Biochemist: A lone cysteine, set in a strand, marks this site on a bacterial PemK/MazF family toxin from a type II toxin-antitoxin system.

The target sequence is: MRHPPRIESGQVWFVDFDPVRGREQGKDRPALVVSSRFHLDLTMRRLICVLPLTSVERVGWIHRVHAGSGGGWVITEQIRTVSAERFRRYAPEIQLSAAELNDVRHVVAQMLII

The starting design, a 75-residue minibinder, is: LIEQLKEAQAEMRRLKPIIDALVDLLIEYEKTYSLEHPKIINVQAEFFKIVMQYAAAYRRAEMLKRILREDYGIN

Backbone model:
């Protein structure tokens, strides 16, 4: 049986950012799925846009969005296009509120659609 | 209105294979390169540009379909 959980917009997943090249091998990081349902369908859930989370790095950028309790902060400038093969685990314990998700999506929309 | 809808849908059909090719390319590059590699950054930039065009055509088509249905009774 090889059915991954369905990846949906607004979820947080642990994602393997650098699986092969020997620098930070196999280090999973939490990342927010920012692809809309439309975008997920467009890529057949093969390529997913995510934003990494950070626990507390001092931030000099204009916008940092909370990732619920215990999730840290969403780094809205570091959008990554990640193949589904790098998704390791759904993290339901990290959940953004509707307001937090709306803020993230608004910032991303400014970068993609004006 | 029907001609404008057809144009938006044709734009979507034109862009979809380009998007599919960019998806395939990014997935292939991700097997070899870090996410900061210039090949991935360049292809990712192109991917986002084309997706923006596709999304604009999609929204235009959805709007036109709604107008045709509500104002002219066309399904």
């Amino acid at each position: 049986m090889r059915h991954p959980p369905r990846i949906e917009s607004g979820q947080v997943w642990f994602v393997d950012f650098d699986p092969v090249r020997g620098r930070e091998q196999g280090k999973d990081r939490p990342a927010l799925v920012v692809s809309s349902r439309f975008h997920l369908d467009l890529t057949m859930r093969r390529l997913i846009c995510v934003l990494p989370l950070t626990s507390v790095e001092r931030v000099g950028w204009i916008h940092r969005v909370h990732a619920g309790s215990g999730g840290g902060w969403v780094i809205t400038e570091q959008i990554r296009t990640v193949s589904a093969e790098r998704f390791r685990r759904y993290a339901p314990e990290i959940q953004l509120s509707a307001a937090e998700l709306n803020d993230v999506r608004h910032v991303v929309a400014q970068m993609l659609i004006i | 209105l029907i001609e404008q809808l057809k144009e938006a849908q044709a734009e979507m059909r034109r862009l979809k294979p380009i998007i599919d090719a960019l998806v395939d390319l990014l997935i292939e590059y991700e097997k070899t390169y870090s996410l900061e590699h210039p090949k991935i950054i360049n292809v990712q930039a192109e991917f986002f540009k084309i997706v923006m065009q596709y999304a604009a055509a999609y929204r235009r088509a959805e709007m036109l379909k709604r107008i045709l249905r509500e104002d002219y009774g066309i399904n």

Structural biologist: Every structure and binding outcome here is computed, and none is measured. The binder meets the target with two helices and the loop between them. Mutations are always in the binder, and each candidate is compared with the best so far, the working design.

Biochemist: Should I prioritize glutamate 30 to glutamine with leucine 35 to phenylalanine? Glu30, in the first helix, forms a salt bridge with target Arg86 and hydrogen-bonds to the Ser83 backbone. Leu35, in the loop, rests on target Phe17 and Arg80.

Structural biologist: Yes, predicted binding rises, and this becomes the working design. Gln30 gives up the salt bridge but bonds to the target backbone at both Thr81 and Ser83, as suits an amide that can donate and accept hydrogen bonds. Phe35 additionally reaches target Val82 and Arg86. Either mutation could be responsible.

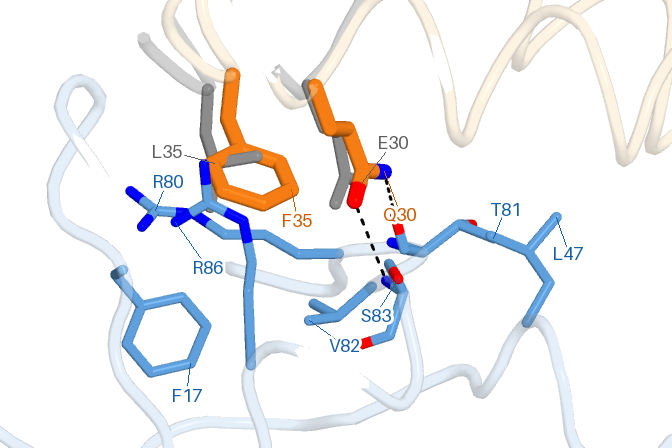
Glutamate 30 to glutamine and leucine 35 to phenylalanine, old side chains gray and new orange, with target Phe17, Thr81, Ser83 and Arg86 in blue. Only one of the repeated predictions is pictured each time, with dashes for its possible hydrogen bonds; a bond that most other predictions lack is treated as absent in the text.

Biochemist: Explain what glutamine 30 to asparagine with glutamine 44 to methionine does. Gln30 makes those backbone bonds, and Gln44, in the second helix, hydrogen-bonds to target Thr81.

Structural biologist: The pair greatly impairs predicted binding, and no reliable complex emerges. Asparagine may fall short of the backbone, and methionine lacks the amide, but their effects can't be separated.

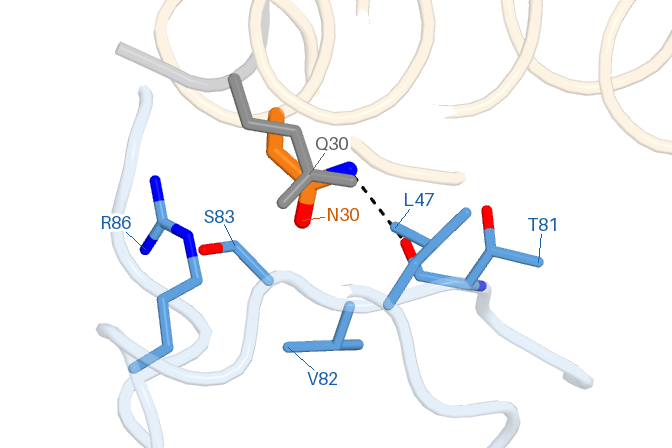
Glutamine 30 to asparagine, near target Thr81, Val82 and Ser83.

Biochemist: Rate valine 51 to alanine with alanine 55 to methionine. These second-helix residues touch target Leu42 and Phe38, respectively.

Structural biologist: Neutral, most likely, by the prediction. Ala51 only grazes target His39 and Leu42, while Met55 lies against Phe38 and His39, and binder Phe47 loses its His39 contact. Gains and losses in packing may cancel. Neither mutation is kept.

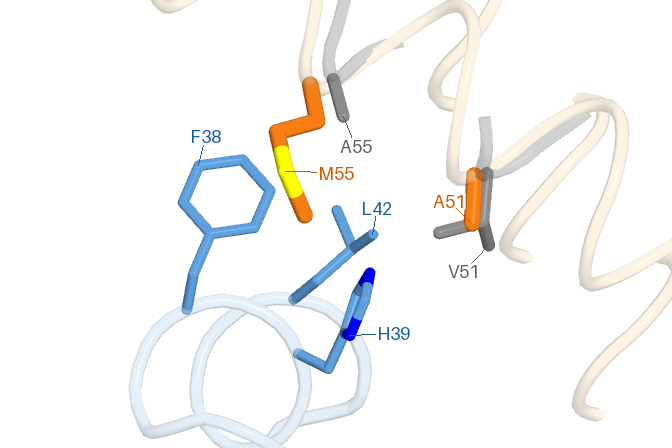
Valine 51 to alanine and alanine 55 to methionine, beside target Phe38, His39 and Leu42.

Biochemist: How does glutamine 30 to threonine alter the interaction? It replaces only the amide bonded to target Thr81 and Ser83.

Structural biologist: The modelled interaction is diminished, and the binder's placement becomes uncertain. Threonine is polar, but probably too short to span those backbone groups.

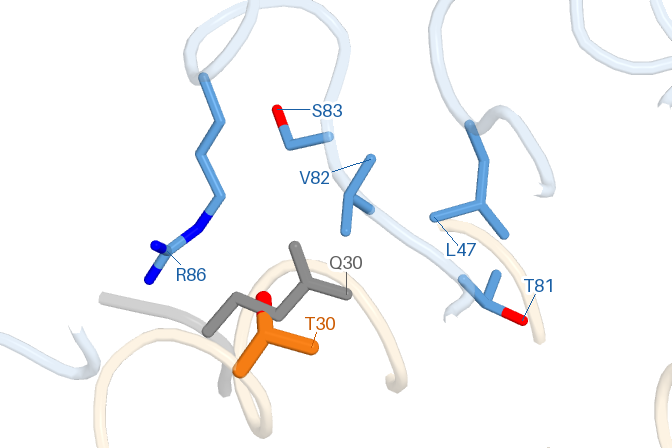
Glutamine 30 to threonine, with target Thr81, Ser83 and Arg86.

Biochemist: Suppose aspartate 71 to tyrosine were present, late in the second helix, where Asp71 has no lasting target contact. Would this be a poorer binder?

Structural biologist: No, it's predicted to be about as good as before. Tyr71 finds no steady partner either, presumably because it lies outside the interface. Asp71 stays.

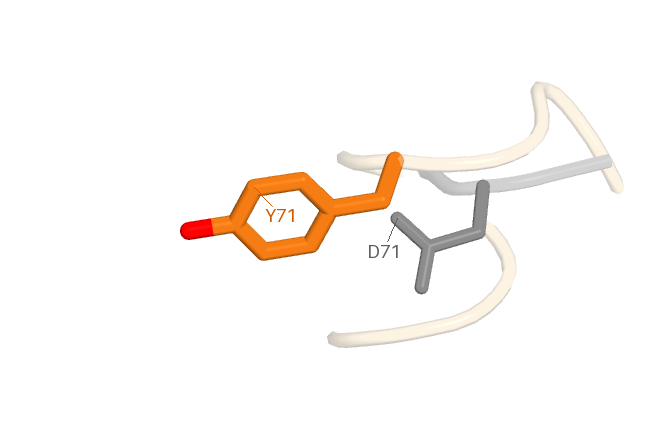
Aspartate 71 to tyrosine, with no target residue close enough to show.

Biochemist: Does lysine 31 to arginine with valine 51 to tryptophan do anything at all? Lys31, in the first helix, brushes target Glu85, and Val51 sits against target Leu42.

Structural biologist: Yes, it weakens predicted binding. There's no trustworthy arrangement to inspect. Tryptophan may be too bulky beside the target helix, though the arginine could contribute.

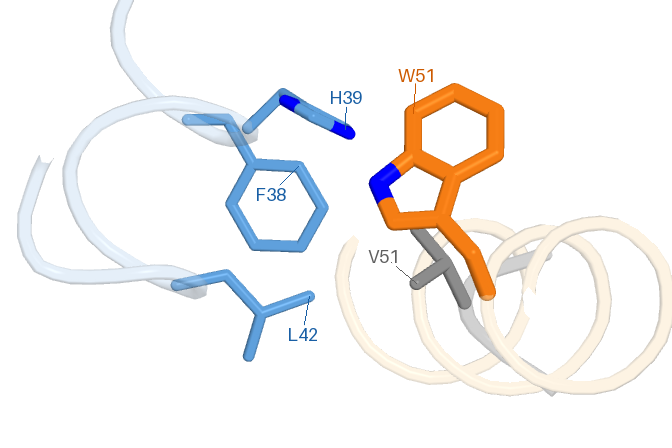
Valine 51 to tryptophan, beside target Phe38, His39 and Leu42.

Biochemist: Phe48, in the binder's second helix, touches that lone target cysteine, Cys49. Should I prioritize phenylalanine 48 to alanine?

Structural biologist: There's no particular reason to, as computed binding is unchanged. Ala48 makes no stable contact, and binder Gln44 loses its hold on target Thr81. Those contacts seem dispensable in this setting, but the working design retains Phe48.

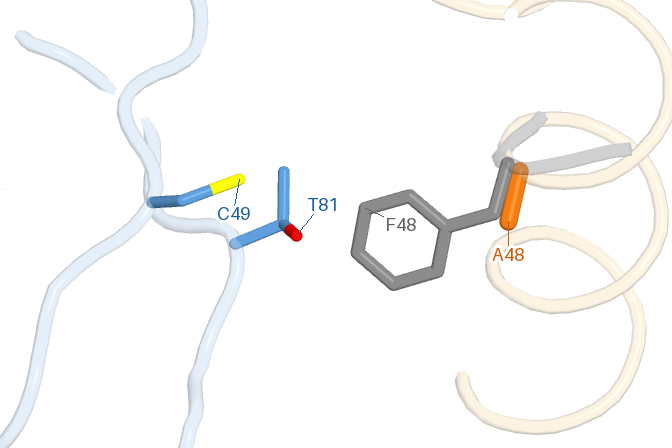
Phenylalanine 48 to alanine, near target Cys49 and Thr81.

Biochemist: Explain the effect of glutamate 36 to glutamine with tyrosine 58 to arginine. The loop's Glu36 forms a salt bridge with target Arg80, and Tyr58, in the second helix, leans on target Phe38.

Structural biologist: They leave predicted binding about where it is, and aren't carried forward. Gln36 just skims Arg80, while Arg58 still meets Phe38. The salt bridge may be worth little, and arginine's long side chain can plausibly replace the ring's packing.

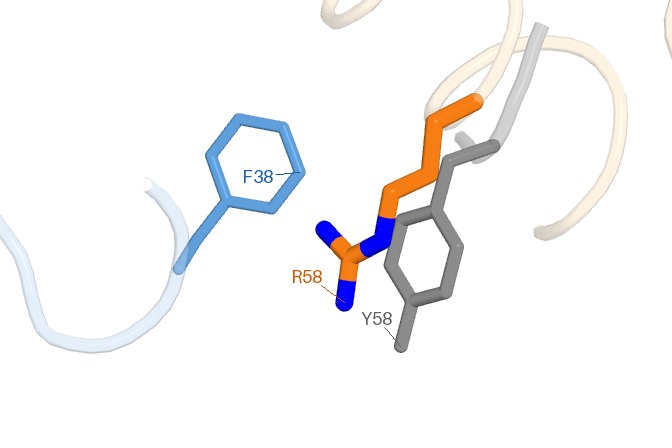
Tyrosine 58 to arginine, beside target Phe38.

Biochemist: Rate phenylalanine 35 to lysine. The ring lies among target Phe17, Arg80, Val82 and Arg86.

Structural biologist: Very harmful, most likely, and the prediction settles on no dependable complex. Lysine removes a broad nonpolar surface and would bring positive charge near two arginines, either of which could hurt.

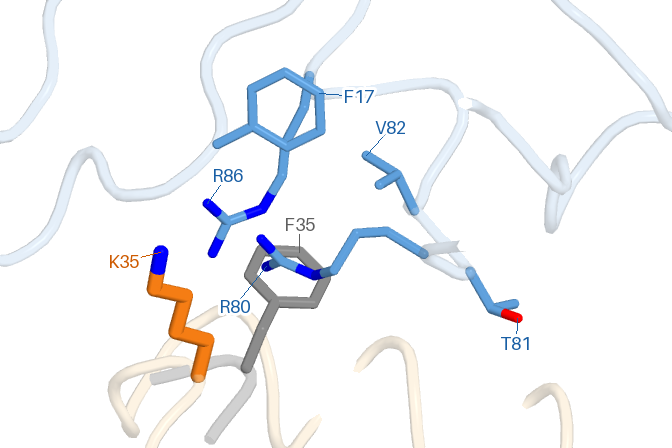
Phenylalanine 35 to lysine, among target Phe17, Arg80, Val82 and Arg86.

Biochemist: State how glutamine 30 to valine alters the interaction. Besides its backbone bonds, Gln30 has contact with target Val82.

Structural biologist: The predicted interaction is sharply diminished, with no well-defined binding position. Valine's side chain can't hydrogen-bond, and nonpolar contact alone is apparently a poor substitute.

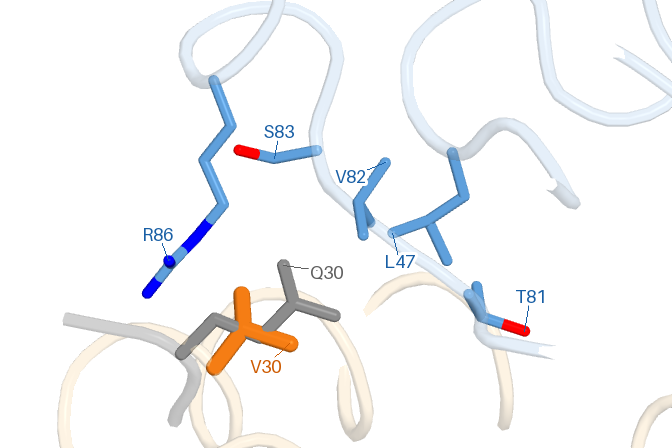
Glutamine 30 to valine, near target Thr81, Val82 and Ser83.

Biochemist: Suppose a candidate has isoleucine 27 to asparagine and glutamine 44 to threonine. Ile27, in the first helix, lies against target Arg46 and Ser83, and Gln44 bonds to target Thr81. Is it a poorer binder?

Structural biologist: Yes, it's expected to be poorer. Asn27 gains a hydrogen bond to Ser83 but leaves Arg46. Thr44 hardly reaches Thr81, and binder Leu26 loses touch with it. Lost packing may outweigh the new bond, though neither mutation can be singled out.

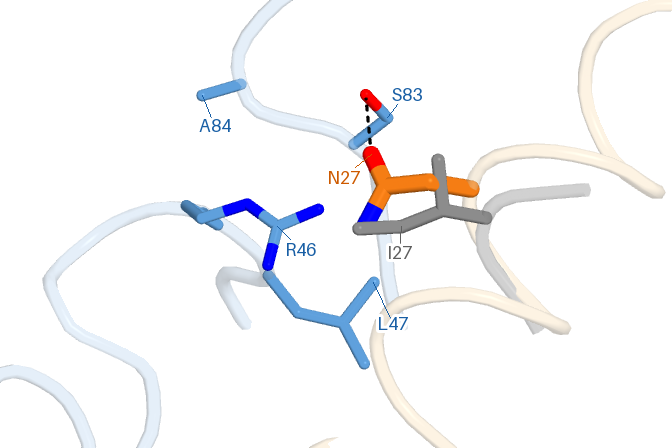
Isoleucine 27 to asparagine, with target Arg46, Leu47 and Ser83.

Biochemist: Does aspartate 20 to glutamate with phenylalanine 47 to valine affect binding at all? Asp20, in the first helix, grazes target Leu42. Phe47, in the second, nestles against target His39, Thr43 and Leu47.

Structural biologist: Yes, it greatly weakens modelled binding and leaves the binder's position unresolved. I suspect valine can't fill the space the ring occupies, but Glu20 isn't ruled out.

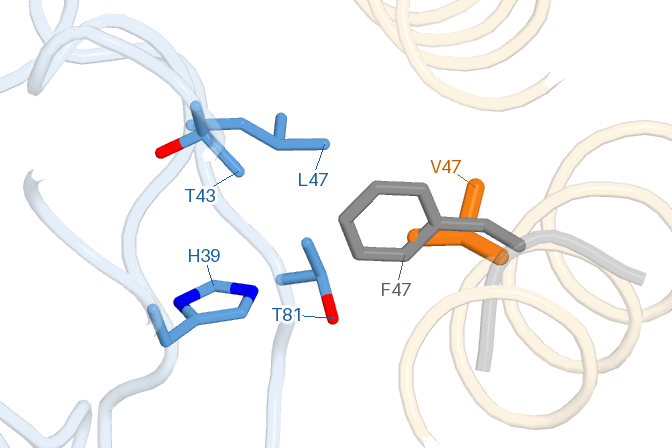
Phenylalanine 47 to valine, among target His39, Thr43 and Leu47.

Biochemist: Should I prioritize isoleucine 40 to phenylalanine? Ile40, in the second helix, makes no consistent target contact.

Structural biologist: Yes, predicted binding rises greatly, and this becomes the working design. Phe40 itself only brushes target Thr81, too little to explain the gain. Elsewhere, binder Gln30 adds contact with target Ser83 and a hydrogen bond to Arg86, and binder Phe48 reaches target Ile79, while binder Leu26 leaves Thr81. The larger ring may help seat its neighbours.

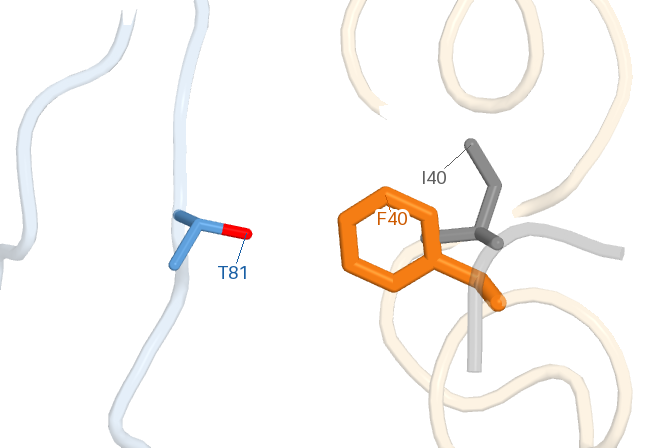
Isoleucine 40 to phenylalanine, near target Thr81.

Biochemist: Explain what glutamine 30 to glutamate with alanine 55 to tyrosine does. Gln30 now bonds to target Thr81, Ser83 and Arg86, and Ala55 touches target Phe38.

Structural biologist: It severely impairs predicted binding. Glu30 forms a salt bridge with Arg86 and still bonds to Ser83, but loses the Thr81 backbone. Tyr55 remains on Phe38, while binder Phe47 and Phe48 shed some packing. The missing backbone bond is one possible cause, and tyrosine's bulk is another.

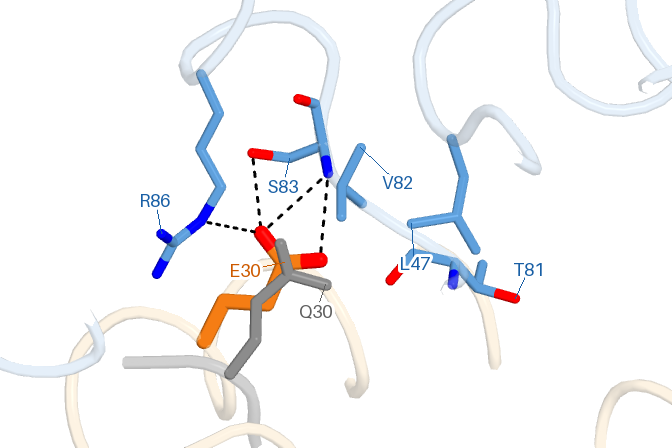
Glutamine 30 to glutamate, with target Thr81, Ser83 and Arg86.

Biochemist: Then rate glutamine 30 to glutamate alone, starting from those same hydrogen bonds.

Structural biologist: Very harmful, according to the prediction. Again Glu30 gains the salt bridge and loses the bond to target Thr81, and binder Phe48 slips off target Leu112. This isolates a preference for glutamine. The likely reason is that its amide can donate a hydrogen bond to a backbone carbonyl, which the similarly sized carboxylate cannot.

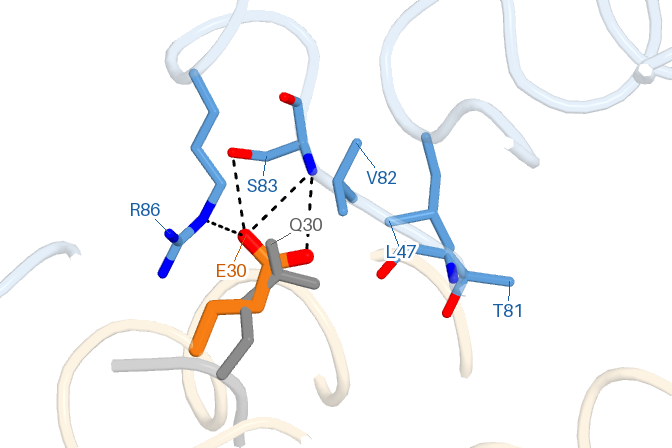
Glutamine 30 to glutamate, beside target Thr81, Val82, Ser83 and Arg86.

Biochemist: How do glutamine 30 to phenylalanine and tyrosine 54 to glutamine alter the interaction? Gln30 holds the target strand, and Tyr54, in the second helix, covers target Phe38 and Leu42.

Structural biologist: The computed interaction is much diminished, without a convincing docked arrangement. The pair removes an amide from the strand and a ring from a nonpolar patch, and both losses could matter.

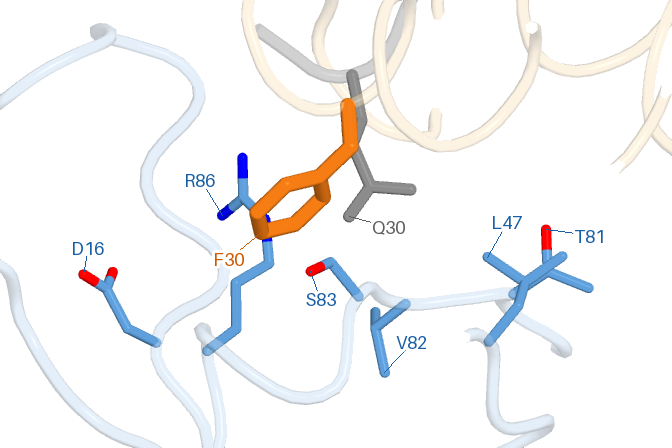
Glutamine 30 to phenylalanine, overlaid on the working design's pose, near target Thr81, Ser83 and Arg86.

Biochemist: Suppose phenylalanine 35 to threonine replaces the ring touching target Phe17, Arg80, Val82 and Arg86. Would the binder be poorer?

Structural biologist: Yes, far poorer in the prediction. Thr35 keeps only Arg80, and binder Phe47 and Phe48 lose contacts too. Since threonine is uncharged, this suggests that the pocket needs nonpolar bulk, and that charge needn't be lysine's only problem.

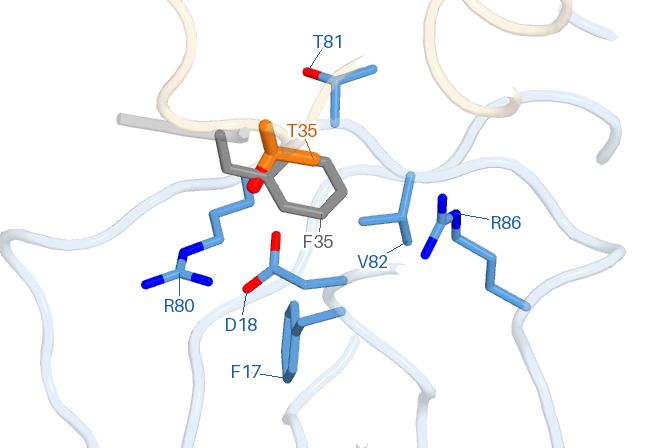
Phenylalanine 35 to threonine, among target Phe17, Arg80, Val82 and Arg86.

Biochemist: Does tyrosine 29 to leucine with phenylalanine 47 to histidine do anything? Tyr29, in the first helix, has no regular target partner. Phe47 touches target His39, Thr43, Leu47 and Thr81.

Structural biologist: Yes, it strengthens predicted binding, and both mutations enter the working design. Leu29 stays off the target. His47 hydrogen-bonds to target His39 and still rests on Leu47, and binder Val51 now meets His39 too. Histidine may preserve the flat ring that valine lacks while adding a polar partner, but an indirect effect of Leu29 remains possible.

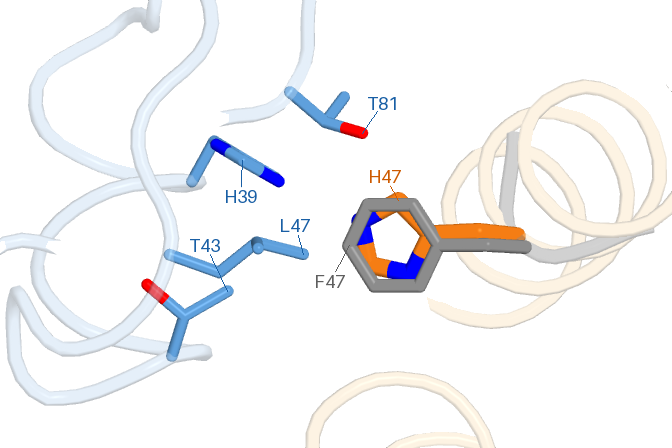
Phenylalanine 47 to histidine, among target His39, Thr43, Leu47 and Thr81.

Biochemist: Should I prioritize alanine 55 to leucine, where Ala55 touches target Phe38?

Structural biologist: There's no particular reason to, since predicted binding is about the same. Leu55 touches only that same ring, so the extra bulk seems to add little. Ala55 stays.

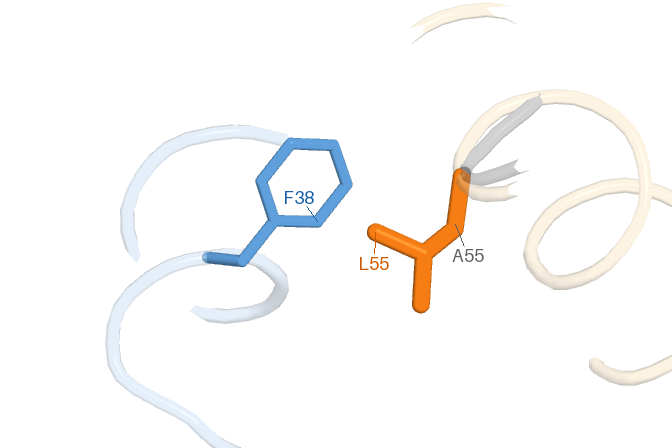
Alanine 55 to leucine, beside target Phe38.

Biochemist: Which candidate is best overall?

Structural biologist: The one combining tyrosine 29 to leucine, glutamate 30 to glutamine, leucine 35 to phenylalanine, isoleucine 40 to phenylalanine and phenylalanine 47 to histidine. It's predicted to bind far better than the start, with a confidently modelled interface.

Its sequence is: LIEQLKEAQAEMRRLKPIIDALVDLLIELQKTYSFEHPKFINVQAEHFKIVMQYAAAYRRAEMLKRILREDYGIN

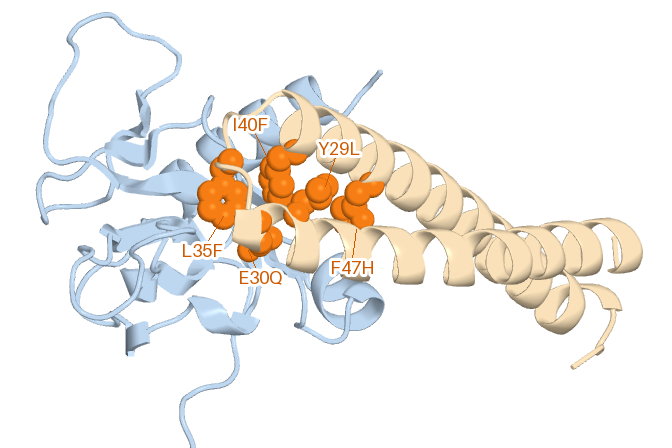
The whole final complex, target pale blue and binder pale orange, with side chains that differ from the start as orange spheres.

Biochemist: So what does this target want from a binder?

Structural biologist: The predictions most clearly favor glutamine at binder position 30, bonding to the target backbone at Thr81 and Ser83, and a large nonpolar residue such as phenylalanine at 35, among target Phe17, Arg80, Val82 and Arg86. They also favor phenylalanine at 40, apparently as indirect support. A ring seems to suit position 47, where histidine can bond to target His39, though its benefit is seen only alongside binder Leu29.

The binder's second helix also covers target Phe38 and Leu42, with some latitude at positions 55 and 58. Mutations at binder positions 36, 48 and 71 make little predicted difference. Evidence from paired mutations argues more tentatively for keeping Ile27, Gln44 and Tyr54, and against great bulk at 51. Above all, the predictions favor avoiding small polar or positively charged residues at 35, and shorter or acidic ones at 30, even when a salt bridge is on offer.